# A helical minibinder at the histidine face of an HPt domain

A histidine projects from a helix of the target, an HPt domain-containing protein from Planctomycetaceae, near a glycine-rich stretch bordered by aromatic side chains. HPt domains use a conserved histidine to relay phosphoryl groups between signaling proteins. Here, a 71-residue minibinder against this face was mutated in successive trials, each compared with the baseline, the best design up to that point. All structures and outcomes were computed by prediction, and none was measured in an assay.

Target sequence: MTILVNSNASNDVSSLVKSIYADEADFQELLEYFVSALPERRMQLLAGMEEGDLFTLKSVAHQLKGAGGGYGYPGLTERAQQLEMACRAEKHAEIPGTLKNLVSYIDQICR

Starting binder: MEEAKKEAIRKLKEFREKLQSSDIKELKEAYDKLVVVIDEYKKKGGDSPIIKPFADLIEDFKYLIEELEKQ

A model of the two together, with the target as the first chain:
């Protein structure tokens, strides 16, 4: 409630990270629907971290790792793989950093 | 082929929403339907850009089902 200003308007005009397929007209609608689903994935990641739910973190990371290639976001795949690996190996010290890197990258896609 | 692309996007969204389920039976039913859907797209154009996203969804369903069955 205390933040009603659209403070990110000037930075939200365009994505900071573009799909490698961004100039493919035939792919545009598919990209829009993929990007529209990322806020929910972001929310799942943050909730999973708060709850200590490694199953959710691992599952969402696995899904994003797979989707990155298909939608032309290799950086998404890379960051999702790092989070998934940290969760599978139970490297608890690495999970917050890998999660932050993935979420930050999602934010750069979504704005 | 704008209408086919719109339908594919709608189906991708529909199946992606079903990934939120914790019900193994529901997930398996969605997986079975998804296999049929991707086979239809492969018959029409095996090199279509939409094949990869559907294949990724199939892998996501398989992964989730397997992980839930281990719990």
């Amino acid at each position: 409630m205390t933040i009603l200003v659209n403070s990110n308007a000037s930075n939200d005009v365009s994505s900071l990270v573009k799909s490698i397929y961004a100039d493919e007209a035939d792919f545009q609608e598919l990209l829009e629907y993929f990007v529209s689903a990322l806020p929910e994935r972001r929310m799942q990641l943050l909730a999973g971290m708060e709850e200590g739910d490694l199953f959710t973190l691992k599952s969402v990371a696995h899904q994003l790792k797979g989707a990155g290639g298909g939608y032309g976001y290799p950086g998404l795949t890379e960051r999702a793989q790092q989070l998934e690996m940290a969760c599978r190996a139970e490297k608890h010290a690495e999970i917050p950093g890998t999660l932050k890197n993935l979420v930050s990258y999602i934010d750069q896609i979504c704005r | 082929m704008e209408e086919a692309k719109k339908e594919a996007i709608r189906k991708l969204k529909e199946f992606r929403e079903k990934l939120q389920s914790s019900d193994i039976k529901e997930l398996k039913e969605a997986y079975d339907k998804l296999v049929v859907v991707i086979d239809e797209y492969k018959k029409k154009g095996g090199d279509s850009p939409i094949i990869k996203p559907f294949a990724d969804l199939i892998e996501d369903f398989k992964y989730l089902i397997e992980e839930l069955e281990k719990q």

The starting model engaged the target through two helices. From binder helix 1, Lys5 formed a salt bridge with target Asp26, while Ile9 and Lys13 lay against target Tyr33. Helix 3 ran from target Phe27 and Tyr71, past the histidine, His62, to Phe55.

## Trial 1: K5H

Predicted affinity was essentially unchanged by K5H, and the baseline stood. Binder Lys5 gave up its salt bridge with target Asp26, and the shorter, mostly neutral histidine only grazed Asp26 and Glu29. The ion pair probably contributed little, as is common where water competes for the charges.

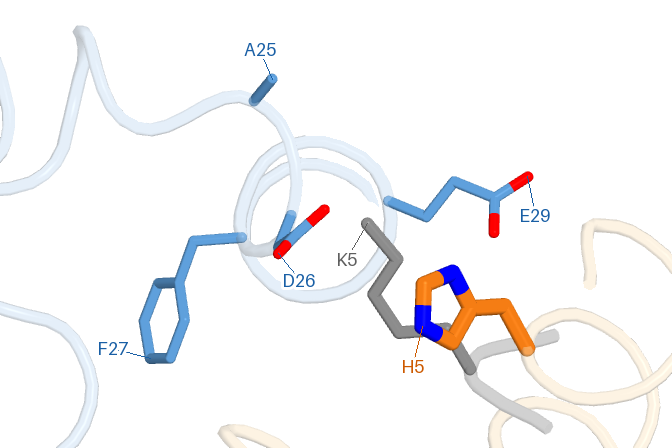
K5H, with the old side chain in gray, the new one in orange, and target residues including Asp26 and Glu29 in blue. In every panel, a dashed line is a polar contact in that particular model; the discussion ignores those that don't recur across predictions.

## Trial 2: K5R/P49L

The pair K5R/P49L was computed to be neutral and was not retained. Arginine preserved the charge at binder position 5 but scarcely reached target Asp26. Early in helix 3, Leu49 kept the proline's contact with target Phe27 and added Tyr21. That broader packing brought no net benefit in this combination.

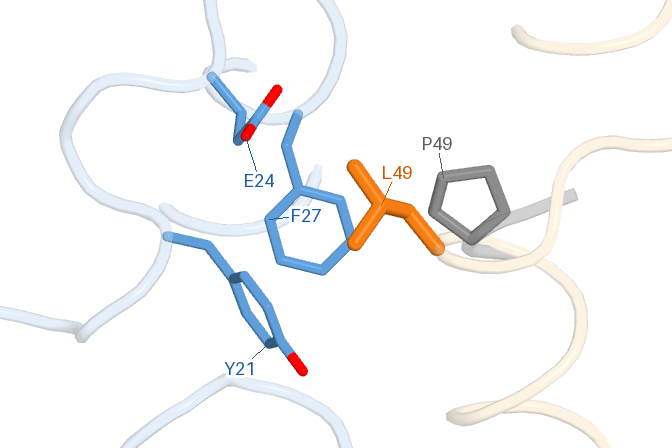
P49L beside target Tyr21, Glu24 and Phe27.

## Trial 3: K5Y/E59W

With K5Y/E59W, predicted affinity fell. In the baseline, binder Lys5 had paired with target Asp26, and binder Glu59 had brushed target His62. The variant could not be placed reliably on the target, so its contacts were unknown. Either bulky ring may have been hard to accommodate, and both were discarded.

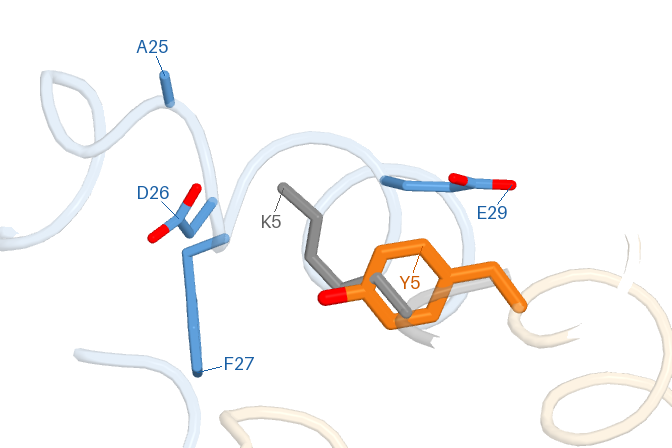
K5Y near target Asp26, Phe27 and Glu29.

## Trial 4: D56T/Y63T

D56T/Y63T was computed to be unfavorable and was dropped. Binder Asp56 had skimmed the target's glycine-rich stretch, while binder Tyr63 had rested on target Ser59 and His62. Threonine cannot cover the area of an aromatic ring, which suggested a cost at position 63. No dependable model of the complex emerged, however, and the two effects could not be separated.

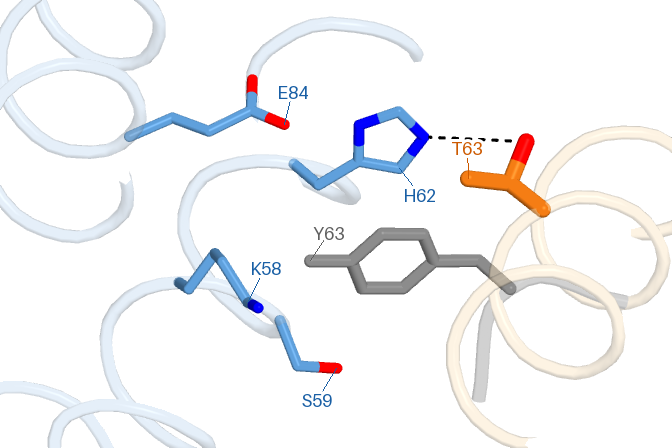
Y63T with target Lys58, Ser59, His62 and Glu84.

## Trial 5: P49L/P53V

Predicted affinity rose with P49L/P53V, which became the baseline. Binder Leu49 spread across target Tyr21, Glu24 and Phe27, where proline had met only Phe27. Binder Val53 kept the contact with target Tyr71 and added Phe27 and Leu30. Elsewhere, binder Lys13 gained a salt bridge to target Glu29.

Fuller coverage of this nonpolar patch was a plausible cause, as was a more regular helix without the prolines. P49L had been neutral alongside K5R, hinting that Val53 mattered, but P53V was never tried alone.

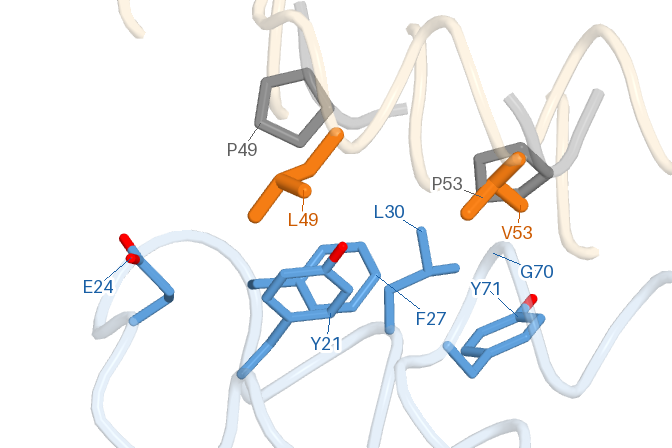
P49L and P53V among target Tyr21, Glu24, Phe27, Leu30 and Tyr71.

## Trial 6: V53A/E59S

V53A/E59S was expected to reduce affinity sharply and was set aside. Binder Ala53 lost the valine's packing on target Phe27 and Tyr71 and hardly reached Leu30. Binder Ser59 lacked the hydrogen bond that Glu59 made to target His62 in this baseline. Both side chains appeared too short for their partners, though the share of each was unresolved.

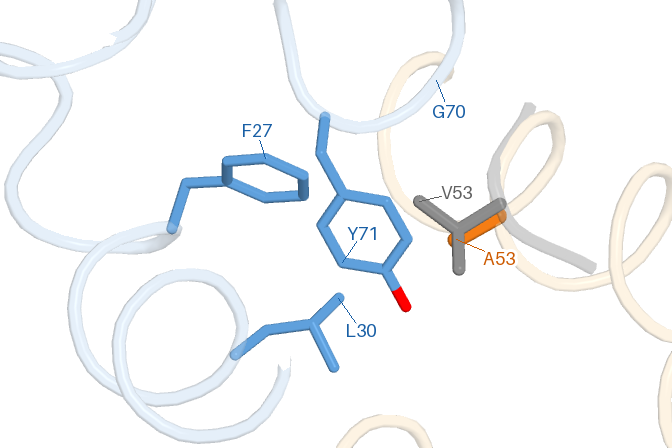
V53A facing target Phe27, Leu30, Gly70 and Tyr71.

## Trial 7: K13I

The single mutation K13I lowered predicted affinity, so lysine stayed. Isoleucine lay against target Glu29 and Tyr33 but could not replace the salt bridge to Glu29, and binder Leu49 also lost contact with target Glu24. Leaving the Glu29 carboxylate without a positive partner may have accounted for the decline.

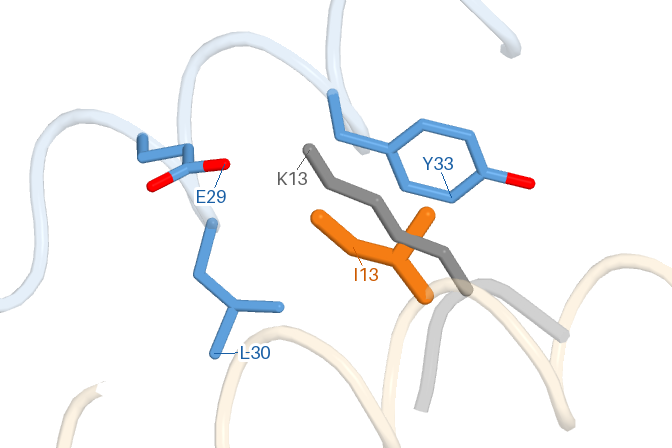
K13I next to target Glu29, Leu30 and Tyr33.

## Trial 8: L49I

After L49I, predicted affinity fell steeply, and leucine was kept. Binder Ile49 still touched target Phe27 but no longer packed against Tyr21 or Glu24. Since the two residues are isomers, shape was the likely cause. Isoleucine branches next to the backbone, whereas leucine carries its fork farther out, apparently where this patch could use it.

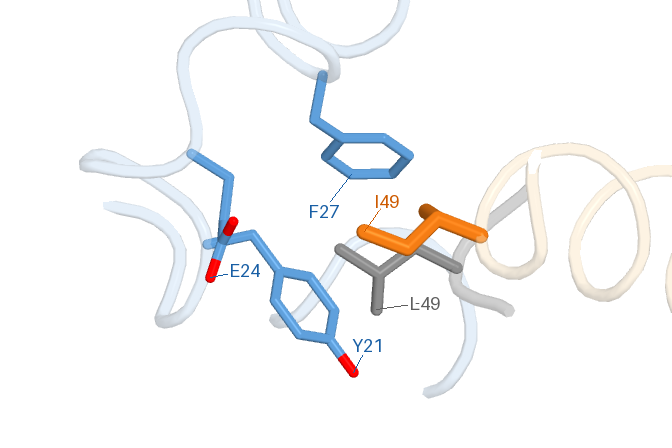
L49I opposite target Tyr21, Glu24 and Phe27.

## Trial 9: L19F/Y63F

L19F/Y63F was computed to be favorable, and both mutations entered the baseline. Binder Phe19 lay on target Gln63, as leucine had. Binder Phe63 retained target Ser59 and His62 and added Lys58, whose long aliphatic stem can support a nonpolar ring. Binder Arg16 also gained a hydrogen bond to target Gln63, while binder Val53 drew away from target Leu30. The benefit could have come from either phenylalanine or from both.

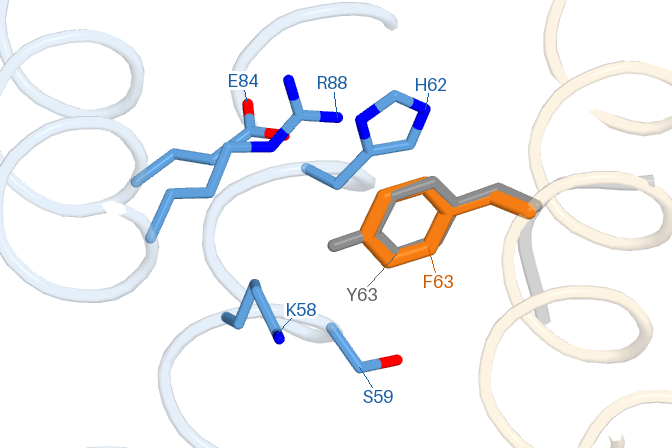
Y63F with target Lys58, Ser59, His62 and their neighbors.

## Trial 10: D60P

A large fall in predicted affinity followed D60P, which was rejected. Binder Asp60 had packed against target Gln63, but the variant gave no trustworthy binding arrangement. Proline lacks the amide hydrogen needed within a helix, so it probably distorted helix 3 in the middle of its contact face.

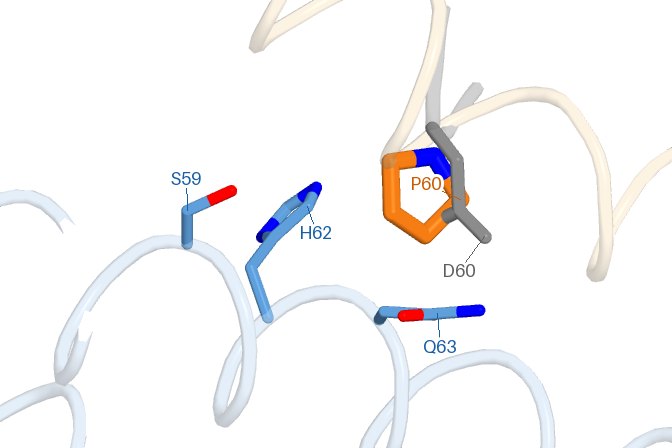
D60P near target Ser59, His62 and Gln63.

## Trial 11: L49I/K52M

The combination L49I/K52M was expected to reduce affinity and was not adopted. Binder Ile49 reached target Tyr21 and Phe27 this time but again missed Glu24. Binder Met52 lay over target Gly70 much as lysine had. The result agreed with the earlier cost of isoleucine. Its smaller size could not be credited to methionine, because the baseline had also changed.

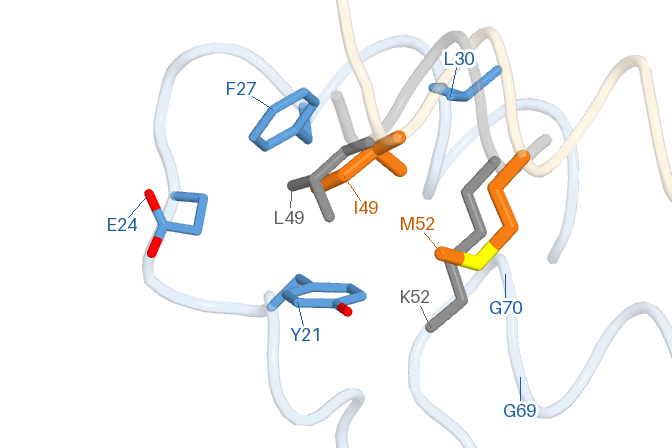
L49I and K52M with target Tyr21, Glu24, Phe27, Gly69 and Gly70.

## Trial 12: K13Y/L49F

K13Y/L49F was computed to be strongly unfavorable, leaving the baseline in place. Binder Tyr13 stayed on target Tyr33 but forfeited the salt bridge to Glu29, and binder Phe49 kept target Tyr21 and Phe27 without Glu24. Contacts shifted along helix 1 too: binder Leu12 moved from target Leu30 to Tyr33, and binder Lys5 exchanged its salt bridge with target Asp26 for a hydrogen bond to that residue's backbone. One or both rings may have forced a poorer seating.

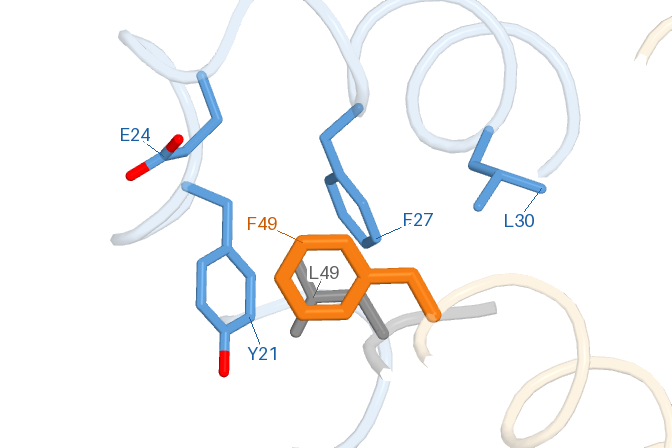
L49F beside target Tyr21, Glu24, Phe27 and Leu30.

## Trial 13: E59D

E59D was expected to enhance affinity and was carried forward. Binder Asp59 hydrogen-bonded to target His62 just as glutamate had, so the contacts did not explain the gain. The shorter acid may have given up less flexibility in making the same bond.

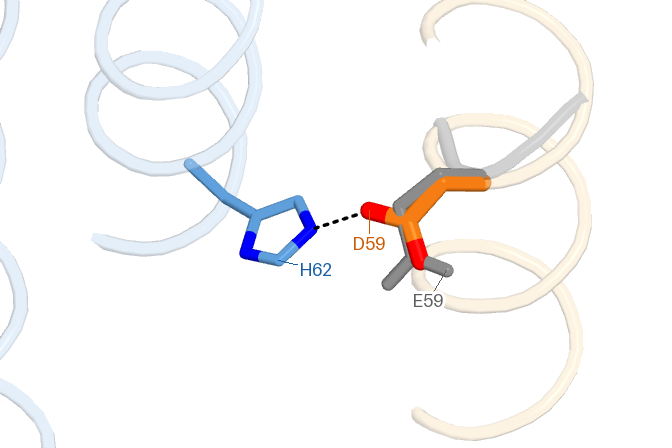
E59D alongside target His62.

## Trial 14: I50V/F63G

Predicted affinity dropped markedly with I50V/F63G, and neither mutation was kept. Binder Ile50 had only grazed target Phe27 and Leu30, whereas binder Phe63 had covered target Lys58, Ser59 and His62. The variant's position on the target was uncertain. Glycine removes the ring and tends to destabilize helices, making it the likelier cause, although it was not tested alone.

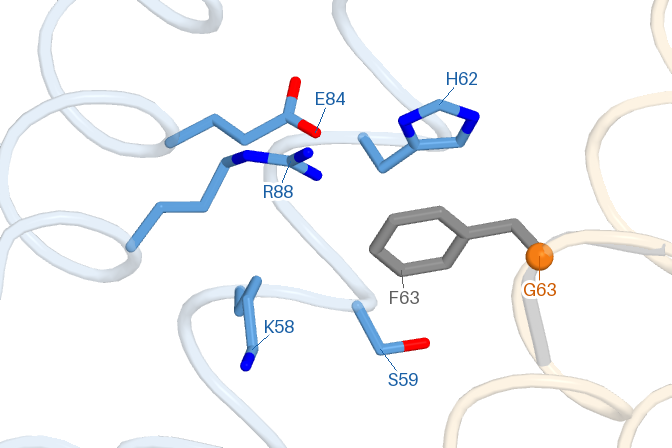
F63G, with the variant superimposed on the earlier design's pose, near target Lys58, Ser59 and His62.

## Trial 15: E66K

The charge reversal E66K left predicted affinity about level, and the baseline kept glutamate. Neither side chain at binder position 66 made a lasting contact with the target, which probably explained the indifference to charge.

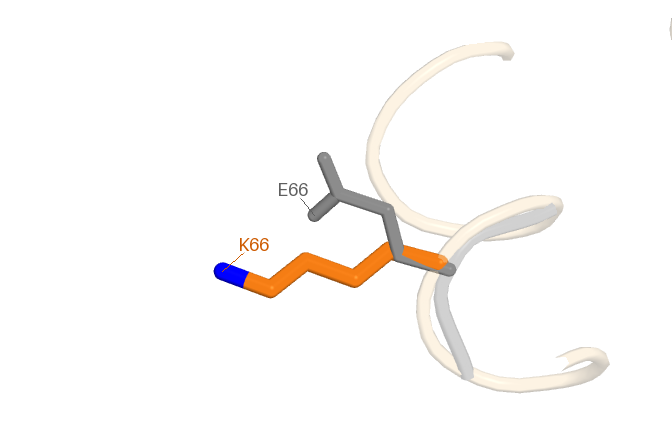
E66K, with no target residue near enough to be drawn.

## Trial 16: L49H

L49H was computed to be unfavorable and went no further. Binder His49 packed against target Tyr21 and Phe27 and replaced leucine's packing on Glu24 with a hydrogen bond. Binder Lys52 meanwhile lost contact with target Gly69. The new bond apparently did not repay the loss of leucine's fit and the cost of stripping water from a polar ring.

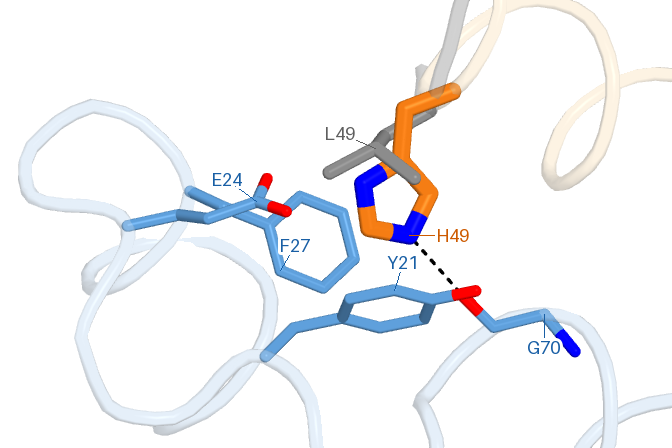
L49H among target Tyr21, Glu24, Phe27 and Gly70.

## Trial 17: K5V/K13M

No clear change in predicted affinity came from K5V/K13M, so both lysines remained. The mutations removed their salt bridges to target Asp26 and Glu29, although binder Met13 still rested on target Tyr33. Among several nearby shifts, binder Lys6 took over the pairing with target Glu29, and binder Met1 settled against target Asp26. This replacement partner for Glu29 may explain why losing Lys13 was tolerated here but not in trial 7.

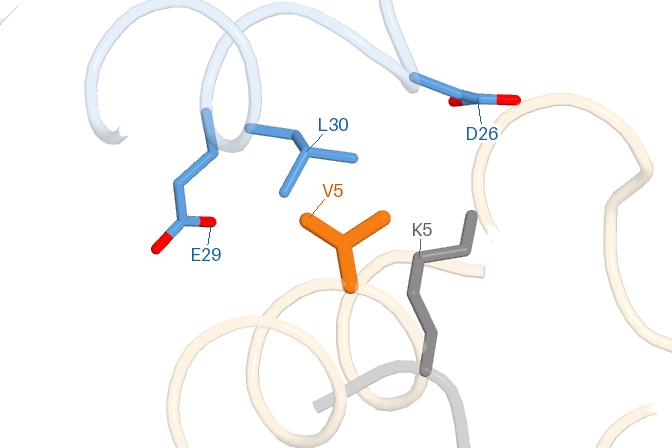
K5V, with the old binder superimposed on the new pose, near target Asp26, Glu29 and Leu30.

## Trial 18: D56V

With D56V, predicted affinity rose, and the variant became the baseline. Binder Val56 sat on target Gly66, as aspartate had. Glycine leaves a shallow surface with no countercharge for an acid, so a compact nonpolar group was probably easier to bury there. New hydrogen bonds may also have helped: binder Gln20 reached target Gln63, and binder Lys52 reached target Tyr21 while leaving Gly69.

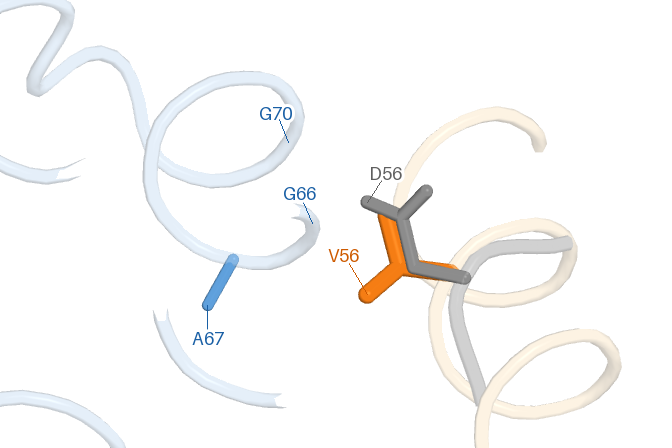
D56V over target Gly66, Ala67 and Gly70.

## The resulting design

The best design was that of trial 18, carrying L19F/P49L/P53V/D56V/E59D/Y63F. Its predicted affinity was far above that of the starting binder, and its interface was modelled with confidence.

Final binder: MEEAKKEAIRKLKEFREKFQSSDIKELKEAYDKLVVVIDEYKKKGGDSLIIKVFAVLIDDFKFLIEELEKQ

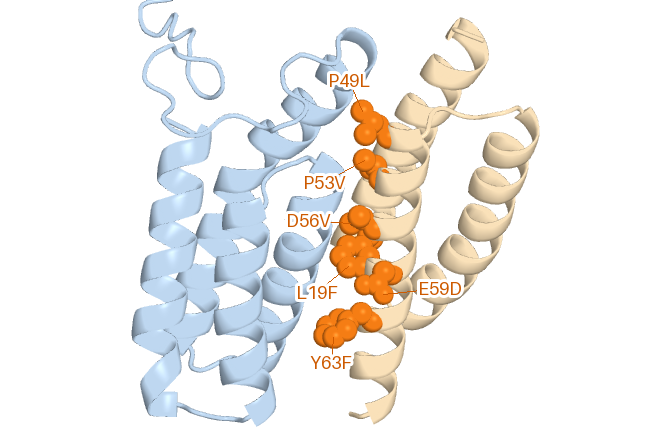
The whole final complex, with the target in pale blue, the binder in pale orange, and side chains that differ from the start as orange spheres.

## What this target wants from a binder

The predictions favored closely fitted nonpolar side chains along binder helix 3. Leu49 spanned target Tyr21, Glu24 and Phe27, and binder Val56 covered target Gly66. Beside target His62, aspartate was preferred to glutamate at binder position 59. Single mutations supported each of these choices. The evidence came only from paired mutations for binder Val53 against target Phe27 and Tyr71, binder Phe63 against target Lys58, Ser59 and His62, and, on helix 1, Phe19 against target Gln63.

Target Glu29 appeared to benefit from a positive partner, supplied by binder Lys13, whereas binder Lys5 tolerated several replacements and Glu66 tolerated a charge reversal. Binder Leu64, Glu67, Leu68 and Gln71 gathered around target Phe55, with Glu67 also pairing with target Lys58, but these positions were never varied.

The predictions disfavored isoleucine or histidine at binder position 49 and proline at 60. They also disfavored paired mutations that placed aromatic rings at 5 and 59 or at 13 and 49, shortened both 53 and 59, or removed the ring at 63.